# Fitting a minibinder to an ImmA/IrrE family metallo-endopeptidase

The binder covers two kinds of surface on its target, an ImmA/IrrE family metallo-endopeptidase from Nocardiaceae: a helical face with nonpolar and charged side chains, and an exposed strand flanked by loops. The 88-residue starting design meets them with two helices, a long loop and a strand of its own.

Target: MRAAWTTDGIYLDRALGQAARRCALTHEIVHLERGPVPRNPVLAAAEERIVADIAARRLIPLRSLLDAFMWAKPTNHHDLADELWVDVPTLRIRLSGLDRHEVAELNRAIDRRWPWHID

Starting binder: RRTREEMAAELVEQAMRLSERLRRAGASGEPESPPEDFGPEAFVLPPLAGGEAFDPEALFPLLPPDASEESIRRARRRIERVRRRLAR

The predicted pose of the binder on its target:
């Protein structure tokens, strides 16, 4: 567990790098905004996915992702996550959650950046 | 393009807005017990609810360790501006 909200406050593991602390705190904030997690394990897993998706979108707006592709290859997740100041798991969640319109906009931006079809 | 200082300040603002919302709602959630498997140097941030004002400087460990003094002053001013708006 990287972070927890407790009666003494929010605990963040000091072993986390600063990007991971930012992601962990955002994740806990989203939990607190949404209220208690269901006790049923299947429903709890679904809630965790929803929380992770909301946190990833908050941390990585589409504009930020578009801008990051100007500086890091889309296939290099470590460099891309560093540019966005998130951990790699958060970046992967954001990428897996792209909708059809977001994909189209990203592809147009990549094509403008590389008009000769070089990746 | 947002700097890391600006991104940290945005996170602090989110925490401050949530703290105010929870305070107005009467702090409805039950906190978890502290995790036993946290490392020996876990950070403890102040509670977001319970009637106490949130201390934005508790989030300074999120700032880059090489942040300039001017960047820190800008972040602190932005945090204070948000605090005033929330206090009305």
């Amino acid at each position: 567990m990287r972070a927890a909200w407790t009666t003494d406050g929010i605990y963040l593991d000091r072993a986390l790098g600063q990007a991971a602390r930012r992601c962990a705190l955002t994740h806990e904030i989203v939990h607190l905004e949404r209220g208690p997690v269901p006790r049923n394990p299947v429903l709890a897993a679904a809630e965790e996915r929803i929380v992770a998706d909301i946190a990833a979108r908050r941390l990585i707006p589409l504009r930020s992702l578009l801008d990051a592709f100007m500086w890091a290859k889309p296939t290099n997740h470590h460099d891309l996550a560093d540019e966005l100041w998130v951990d790699v798991p958060t970046l992967r969640i954001r990428l897996s959650g792209l909708d059809r319109h977001e994909v189209a906009e990203l592809n147009r931006a990549i094509d403008r950046r590389w008009p000769w079809h070089i990746d | 393009r947002r700097t890391r200082e600006e991104m940290a300040a945005e996170l602090v603002e989110q925490a401050m807005r949530l703290s105010e919302r929870l305070r107005r709602a009467g702090a409805s959630g039950e906190p978890e017990s502290p995790p036993e498997d946290f490392g020996p140097e876990a950070f403890v941030l102040p509670p977001l609810a319970g009637g106490e004002a949130f201390d934005p400087e508790a989030l300074f460990p999120l700032l880059p360790p090489d942040a300039s003094e001017e960047s820190i002053r800008r972040a602190r001013r932005r945090i204070e501006r948000v605090r005033r708006r929330l206090a009305r």

All structures and binding effects here are computed predictions, with no laboratory measurement behind them. Changes always refer to binder positions, and each variant is built on and compared with the baseline, the best design so far.

## The first helix, long loop and strand

Problem: Does the Q14R+L18F+F38W variant gain or lose affinity for the target?

Solution: It is predicted to lose affinity, so the baseline stays. In the baseline, binder Gln14 hydrogen-bonds to target Arg58, binder Leu18 rests against target Ile29, Leu32 and Glu33, and binder Phe38 covers a patch around target Tyr11. A new arginine might repel Arg58, and larger rings might crowd their sites, but the variant cannot be placed reliably enough to check.

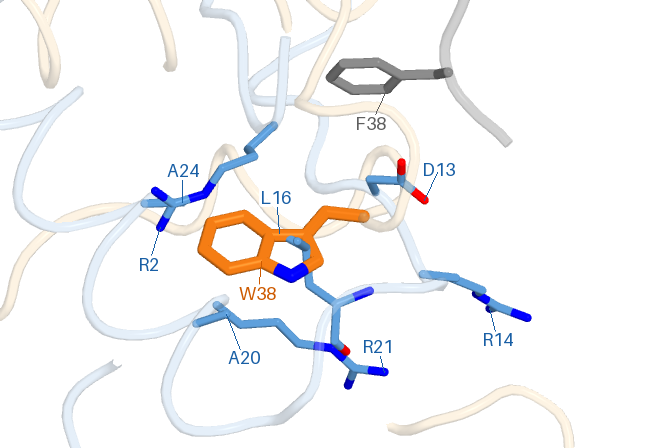
F38W is overlaid on the baseline pose near target Arg2, Asp13 and Arg14, with the old side chain gray, the new one orange and target residues blue. Dashes in these pictures mark polar contacts in a single prediction; some don't hold up in repeat predictions, and the text doesn't count them.

Problem: Is it true that L11F+F43E would leave binding unaffected?

Solution: No, predicted binding drops. Binder Leu11 nestles among target Arg22, Leu25 and Thr26, while binder Phe43 lies against target Leu12 and bonds to its backbone. The new contacts are uncertain; extra bulk at the first site or a charge at the second could be responsible.

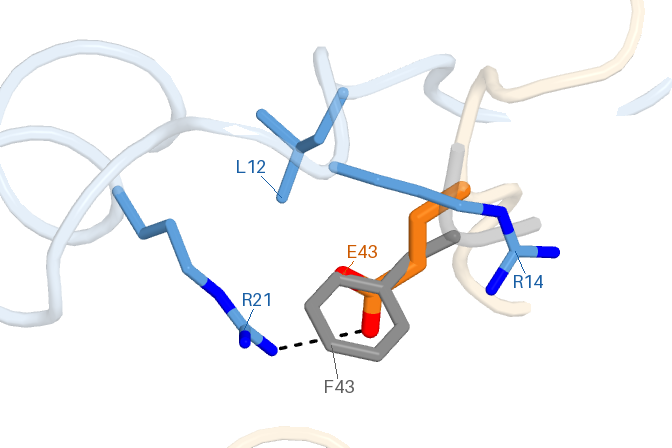
F43E is shown with target Leu12, Arg14 and Arg21.

Problem: If the binder carried M7F+P47S, would its binding get stronger?

Solution: No, it is expected to weaken instead. Binder Met7 touches target Arg22 and Trp85, and binder Pro47 touches target Asp8 and Gly9. Phenylalanine is less adaptable than methionine, and serine may loosen the strand, though no dependable structure supports either explanation.

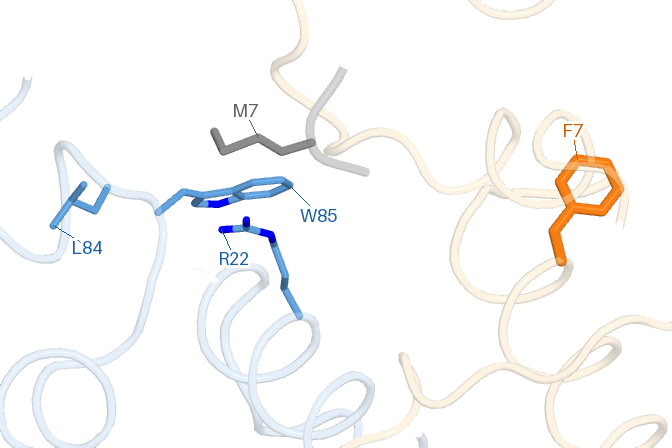
M7F is overlaid on the baseline pose beside target Arg22, Leu84 and Trp85.

Problem: Does M7A+Q14H+L62A weaken or strengthen binding?

Solution: It weakens modelled binding. The alanines shorten binder Met7, which meets target Arg22 and Trp85, and binder Leu62, which meets target Arg21. Histidine may also miss the hydrogen bond to target Arg58. Lost contact is a plausible cause, but the variant's placement is unresolved.

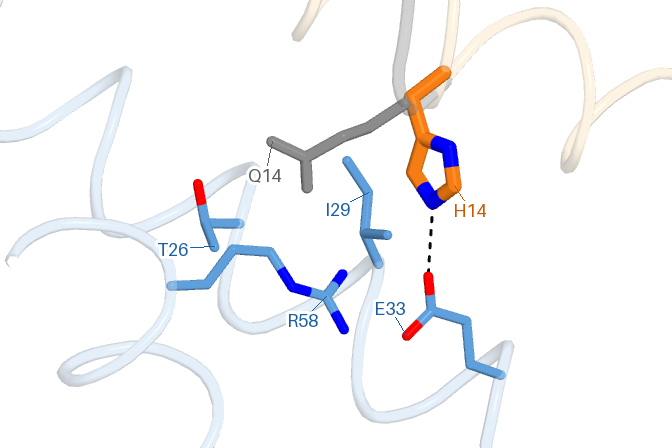
Q14H is shown with target Thr26, Ile29, Glu33 and Arg58.

Problem: Does D37Y+V44L favour binding or disfavour it?

Solution: The prediction is that it disfavours binding. Binder Asp37 only grazes target Met1, while binder Val44 leans on target Tyr11. Leucine generally suits strands less well than valine, but without a trustworthy new pose the contacts leave this loss unexplained.

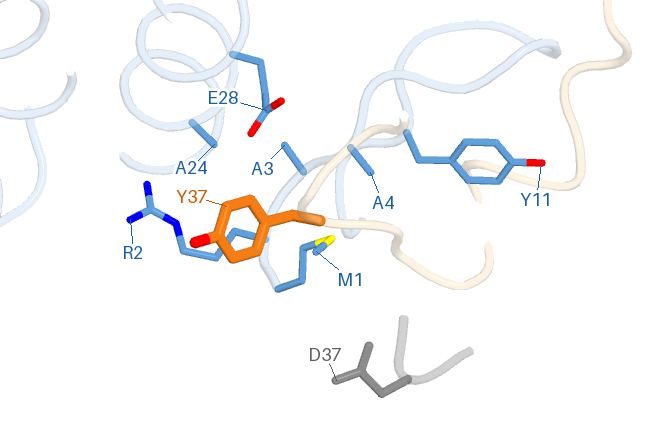
D37Y is overlaid on the baseline pose near target Met1, Arg2 and Tyr11.

Problem: Could L11K+F38Y cost the binder some of its grip?

Solution: Yes, the predicted grip loosens. Lysine brings a positive charge to where binder Leu11 meets target Arg22 and Leu25, probably a poor match for both. Tyrosine adds a hydroxyl to the ring beside target Tyr11. Where either new side chain settles is unclear.

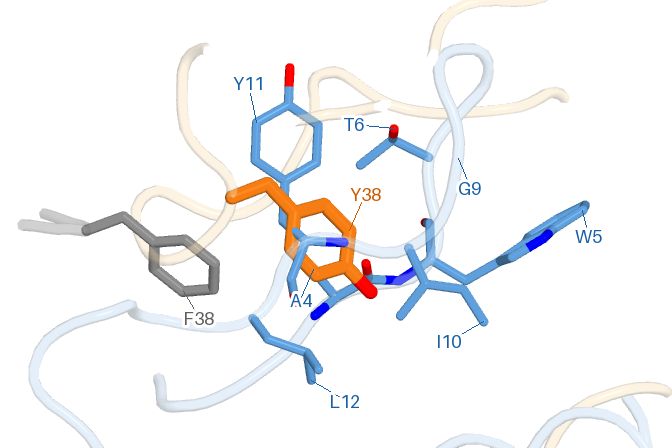
F38Y is overlaid on the baseline pose near target Ala4, Thr6 and Tyr11.

Problem: Tell me whether E32P+A42D gains or loses affinity.

Solution: It loses computed affinity. Binder Glu32 shares a backbone hydrogen bond with target Trp5, and binder Ala42 sits against target Tyr11. Proline lacks a backbone NH and could disturb that pairing, while aspartate may fit poorly against the ring. No reliable arrangement emerges to test these ideas.

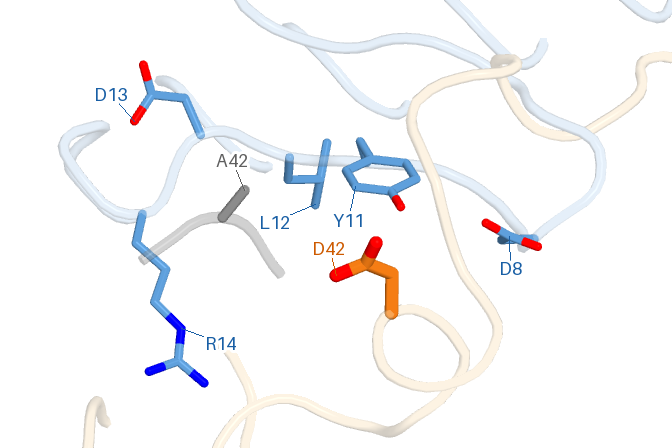
A42D is overlaid on the baseline pose near target Tyr11, Asp13 and Arg14.

## The helices and their polar neighbours

Problem: Is it true that R4I+A42Q would leave binding as it is?

Solution: No, binding is predicted to fall. Binder Arg4 forms a salt bridge with target Asp82, bonds to its backbone and lies along target Trp85. Isoleucine cannot supply those polar links, and glutamine needs more room than alanine beside target Tyr11. With the new pose in doubt, either could matter.

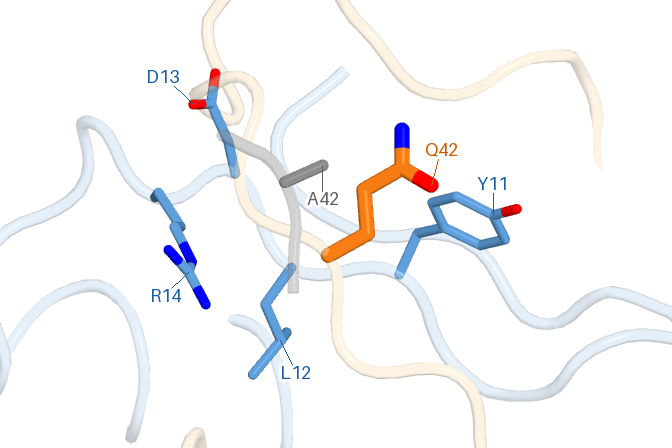
A42Q is overlaid on the baseline pose beside target Tyr11, Leu12, Asp13 and Arg14.

Problem: If the binder carried L11F+L62M, would it bind more strongly?

Solution: No, modelled binding weakens. Binder Leu11 contacts target Arg22, Leu25 and Thr26, and binder Leu62 contacts target Arg21; their replacements cannot be located with confidence. Both variants containing L11F fare worse, suggesting limited room there, although neither isolates that change.

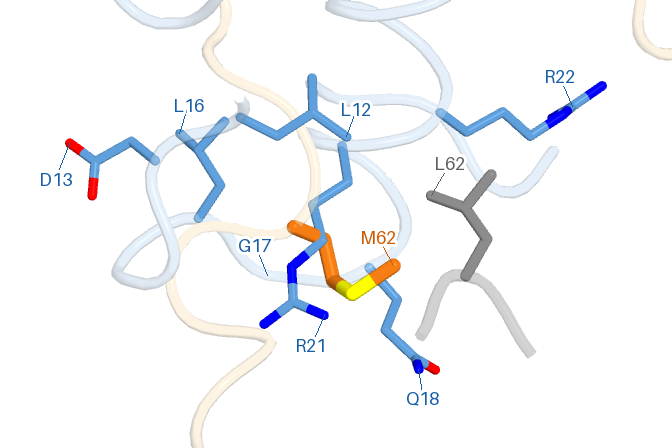
L62M is overlaid on the baseline pose near target Gln18, Arg21 and Arg22.

Problem: Does R21N+P61Q weaken or strengthen binding?

Solution: It is expected to weaken it. Binder Arg21 reaches the backbone of target Glu33, and the backbone of binder Pro61 hydrogen-bonds to target Gln18 and Arg21. Asparagine may be too short and glutamine too flexible to preserve these links, though the resulting geometry is uncertain.

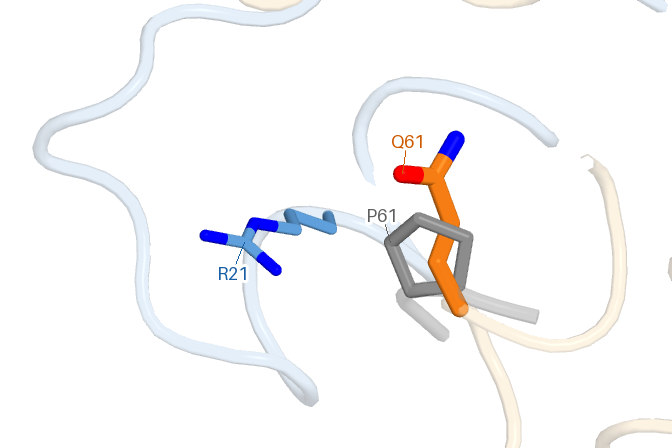
P61Q is shown with target Arg21.

## The strand edge and adjoining loops

Problem: Does P31N+D37I favour binding or disfavour it?

Solution: It disfavours predicted binding. Binder Pro31 rests on target Thr6 and Thr7, while binder Asp37 makes only glancing contact with target Met1. Removing proline might relax a useful loop shape, but the variant has no well-defined placement.

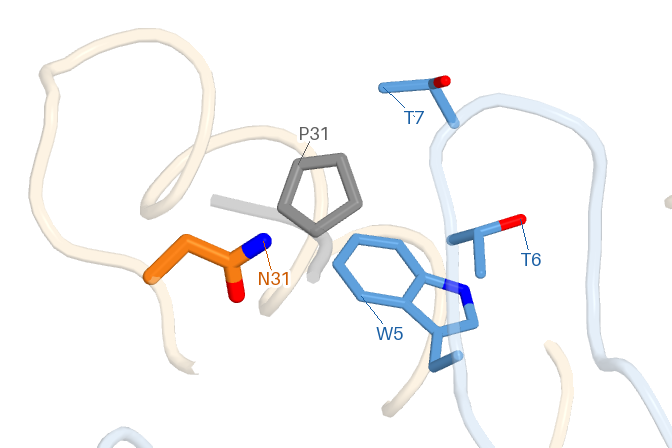
P31N is overlaid on the baseline pose beside target Trp5, Thr6 and Thr7.

Problem: Could P40D+L45Y cost the binder some grip?

Solution: No, the predicted grip tightens, and this variant becomes the baseline. Binder Tyr45 keeps leucine's backbone bond with target Ile10 and its contact with target Leu25, and also reaches target Leu12. Binder position 40 has no lasting contact before or after. The ring's broader nonpolar coverage is a plausible reason, though the two changes are not separated.

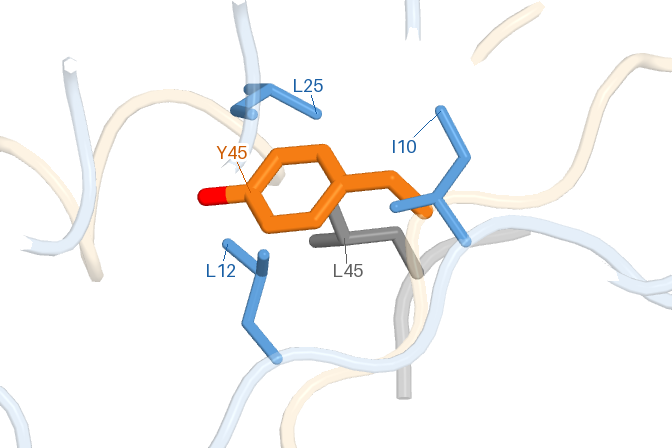
L45Y is shown with target Ile10, Leu12 and Leu25.

Problem: Tell me whether adding D37E+P46I gains or loses affinity.

Solution: It gains predicted affinity, and both changes carry forward. Binder Pro46 only brushes the target, whereas Ile46, which has a backbone NH, pairs with the backbone of target Ile10 and touches target Leu12. Binder position 37 has no steady partner either way.

Nearby, binder Ala42 gains a backbone bond with target Arg14. Binder Phe43 trades its backbone bond with target Leu12 and its contact with Arg14 for packing against target Tyr11 and Leu12, and binder Phe38 leaves target Arg2. Together these shifts suggest that the strand slides into a new alignment.

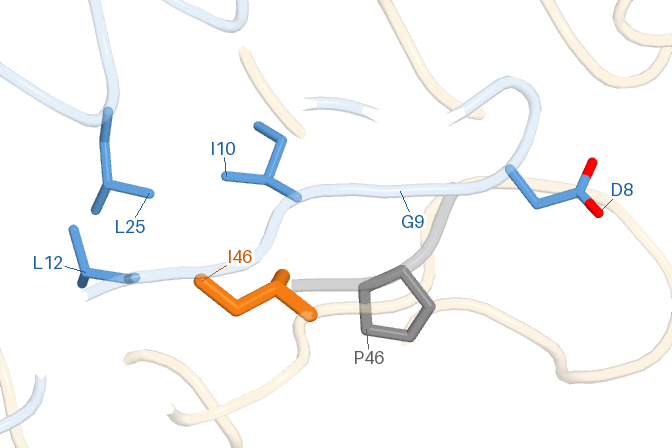
P46I is shown with target Asp8, Gly9, Ile10, Leu12 and Leu25.

## Across the helical face and loops

Problem: Is it true that L18F+E32L would leave binding unaffected?

Solution: No, predicted binding drops sharply, and the baseline stays. Binder Glu32 has no persistent contact in this baseline, while binder Leu18 fits against target Ile29, Leu32 and Glu33. Both variants containing L18F lose, so crowding is a reasonable suspicion, but neither isolates it or yields a credible pose.

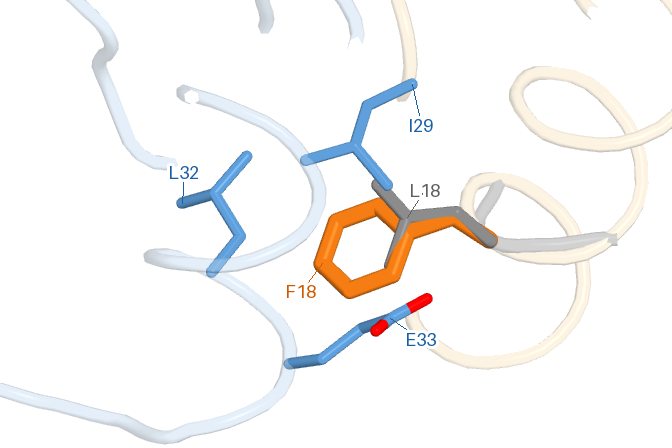
L18F is shown with target Ile29, Leu32 and Glu33.

Problem: If the binder carried F38L+A42N+P64L, would its binding get stronger?

Solution: Yes, it is predicted to get much stronger, making this the baseline. Binder Phe38 has no stable contact by now, whereas Leu38 settles against target Ala4 and Tyr11. Binder Asn42 keeps the backbone bond with target Arg14, and binder Leu64, like the proline before it, touches target Trp85.

Elsewhere, binder Leu59 gains contact with target Leu25, and the backbone of binder Leu62 bonds to target Arg21, while binder Leu63 loses its bond to target Gln18. Better seating of the loop and second helix may explain the gain, but no single change can take the credit.

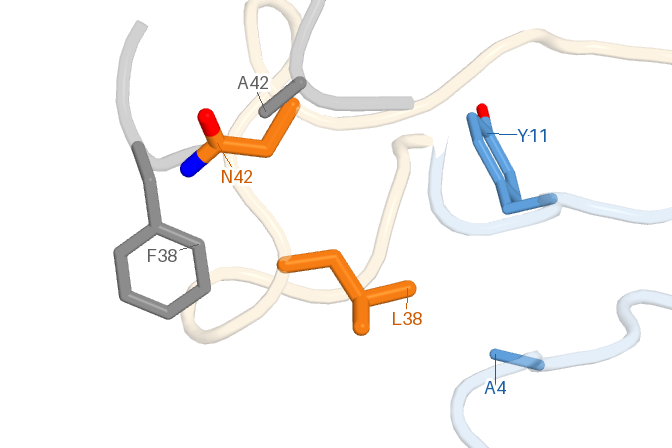
A42N and F38L are shown with target Ala4 and Tyr11.

Problem: Does L38G+Y45F weaken or strengthen binding?

Solution: Neither; computed binding is about steady, and the baseline stays. Glycine gives up leucine's contacts with target Ala4 and Tyr11, and binder Pro34 also leaves Tyr11. Binder Phe45 loses tyrosine's hydrogen bond to the backbone of target Asp8 but lies along target Asp8 through Tyr11. The lost interactions seem dispensable, unless the changes offset each other.

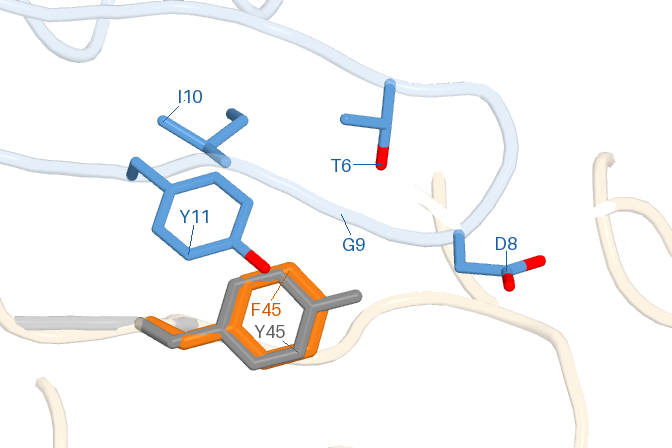
Y45F is shown with target Thr6, Asp8, Gly9, Ile10 and Tyr11.

Problem: Does M7H+A8I favour binding or disfavour it?

Solution: Neither, it seems from the prediction, so the changes are not kept. Binder His7 retains methionine's contacts with target Arg22 and Trp85 and adds a hydrogen bond to Arg22. Binder Ile8 touches Trp85 as alanine does. Binder Leu63 gains contact with target Leu25, and binder Arg2 escapes the like charge of target Arg22, but binder Arg2 and Arg4 lose their bonds to the backbones of target Leu59 and Asp82, respectively. Gains and losses may cancel.

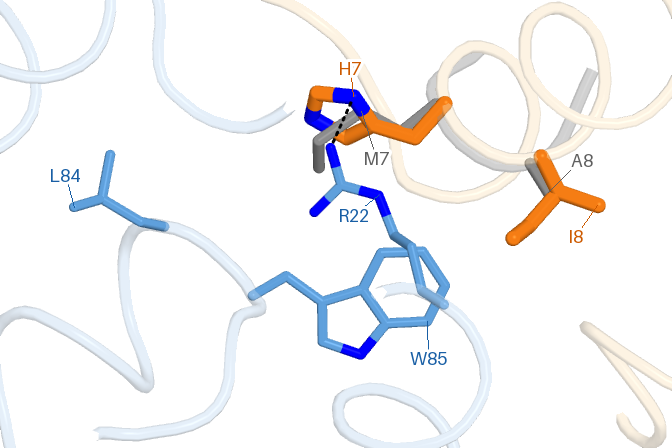
M7H and A8I are shown with target Arg22, Leu84 and Trp85.

## The whole interface

The best design carries D37E+F38L+P40D+A42N+L45Y+P46I+P64L and is predicted to bind far better than the start, with a confidently modelled interface.

Final binder: RRTREEMAAELVEQAMRLSERLRRAGASGEPESPPEELGDENFVYIPLAGGEAFDPEALFPLLLPDASEESIRRARRRIERVRRRLAR

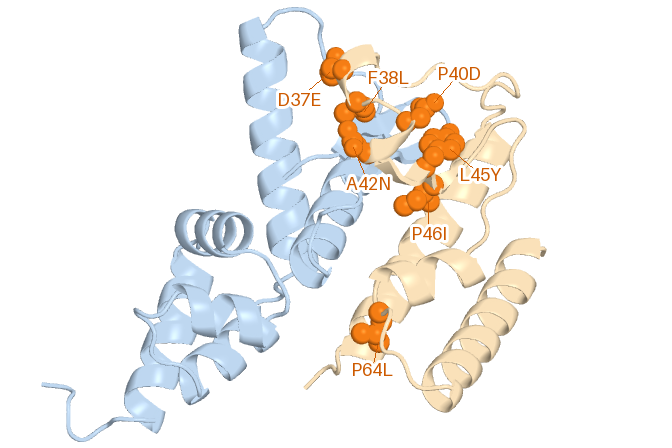
The final complex shows the target in pale blue and the binder in pale orange, with side chains that differ from the start as orange spheres.

Along the target's exposed strand, the predictions favour extended backbone pairing: binder Asn42, Val44 and Ile46 bond to target Arg14, Leu12 and Ile10, respectively, and binder Leu48 and Ala49 bond to target Asp8. The favoured binder strand has aromatic rings at 43 and 45 and a branched nonpolar residue with a backbone NH at 46. The hydroxyl at 45 and the side chain at 38 appear optional.

On the helical face, they favour binder leucines at 11 and 18, supported by leucines at 59, 62 and 64. Long polar side chains complete the fit, with binder Arg4, Gln14 and Arg21 reaching target Asp82, Arg58 and Glu33. Binder positions 7 and 8 tolerate some variation while covering target Trp85.

The predictions argue against phenylalanine at binder 11 or 18, a positive charge at 11 or 14, acidic residues at 42 or 43, and shorter side chains at 4 or 21. Each caution is an inference from changes made together, mostly on the starting design.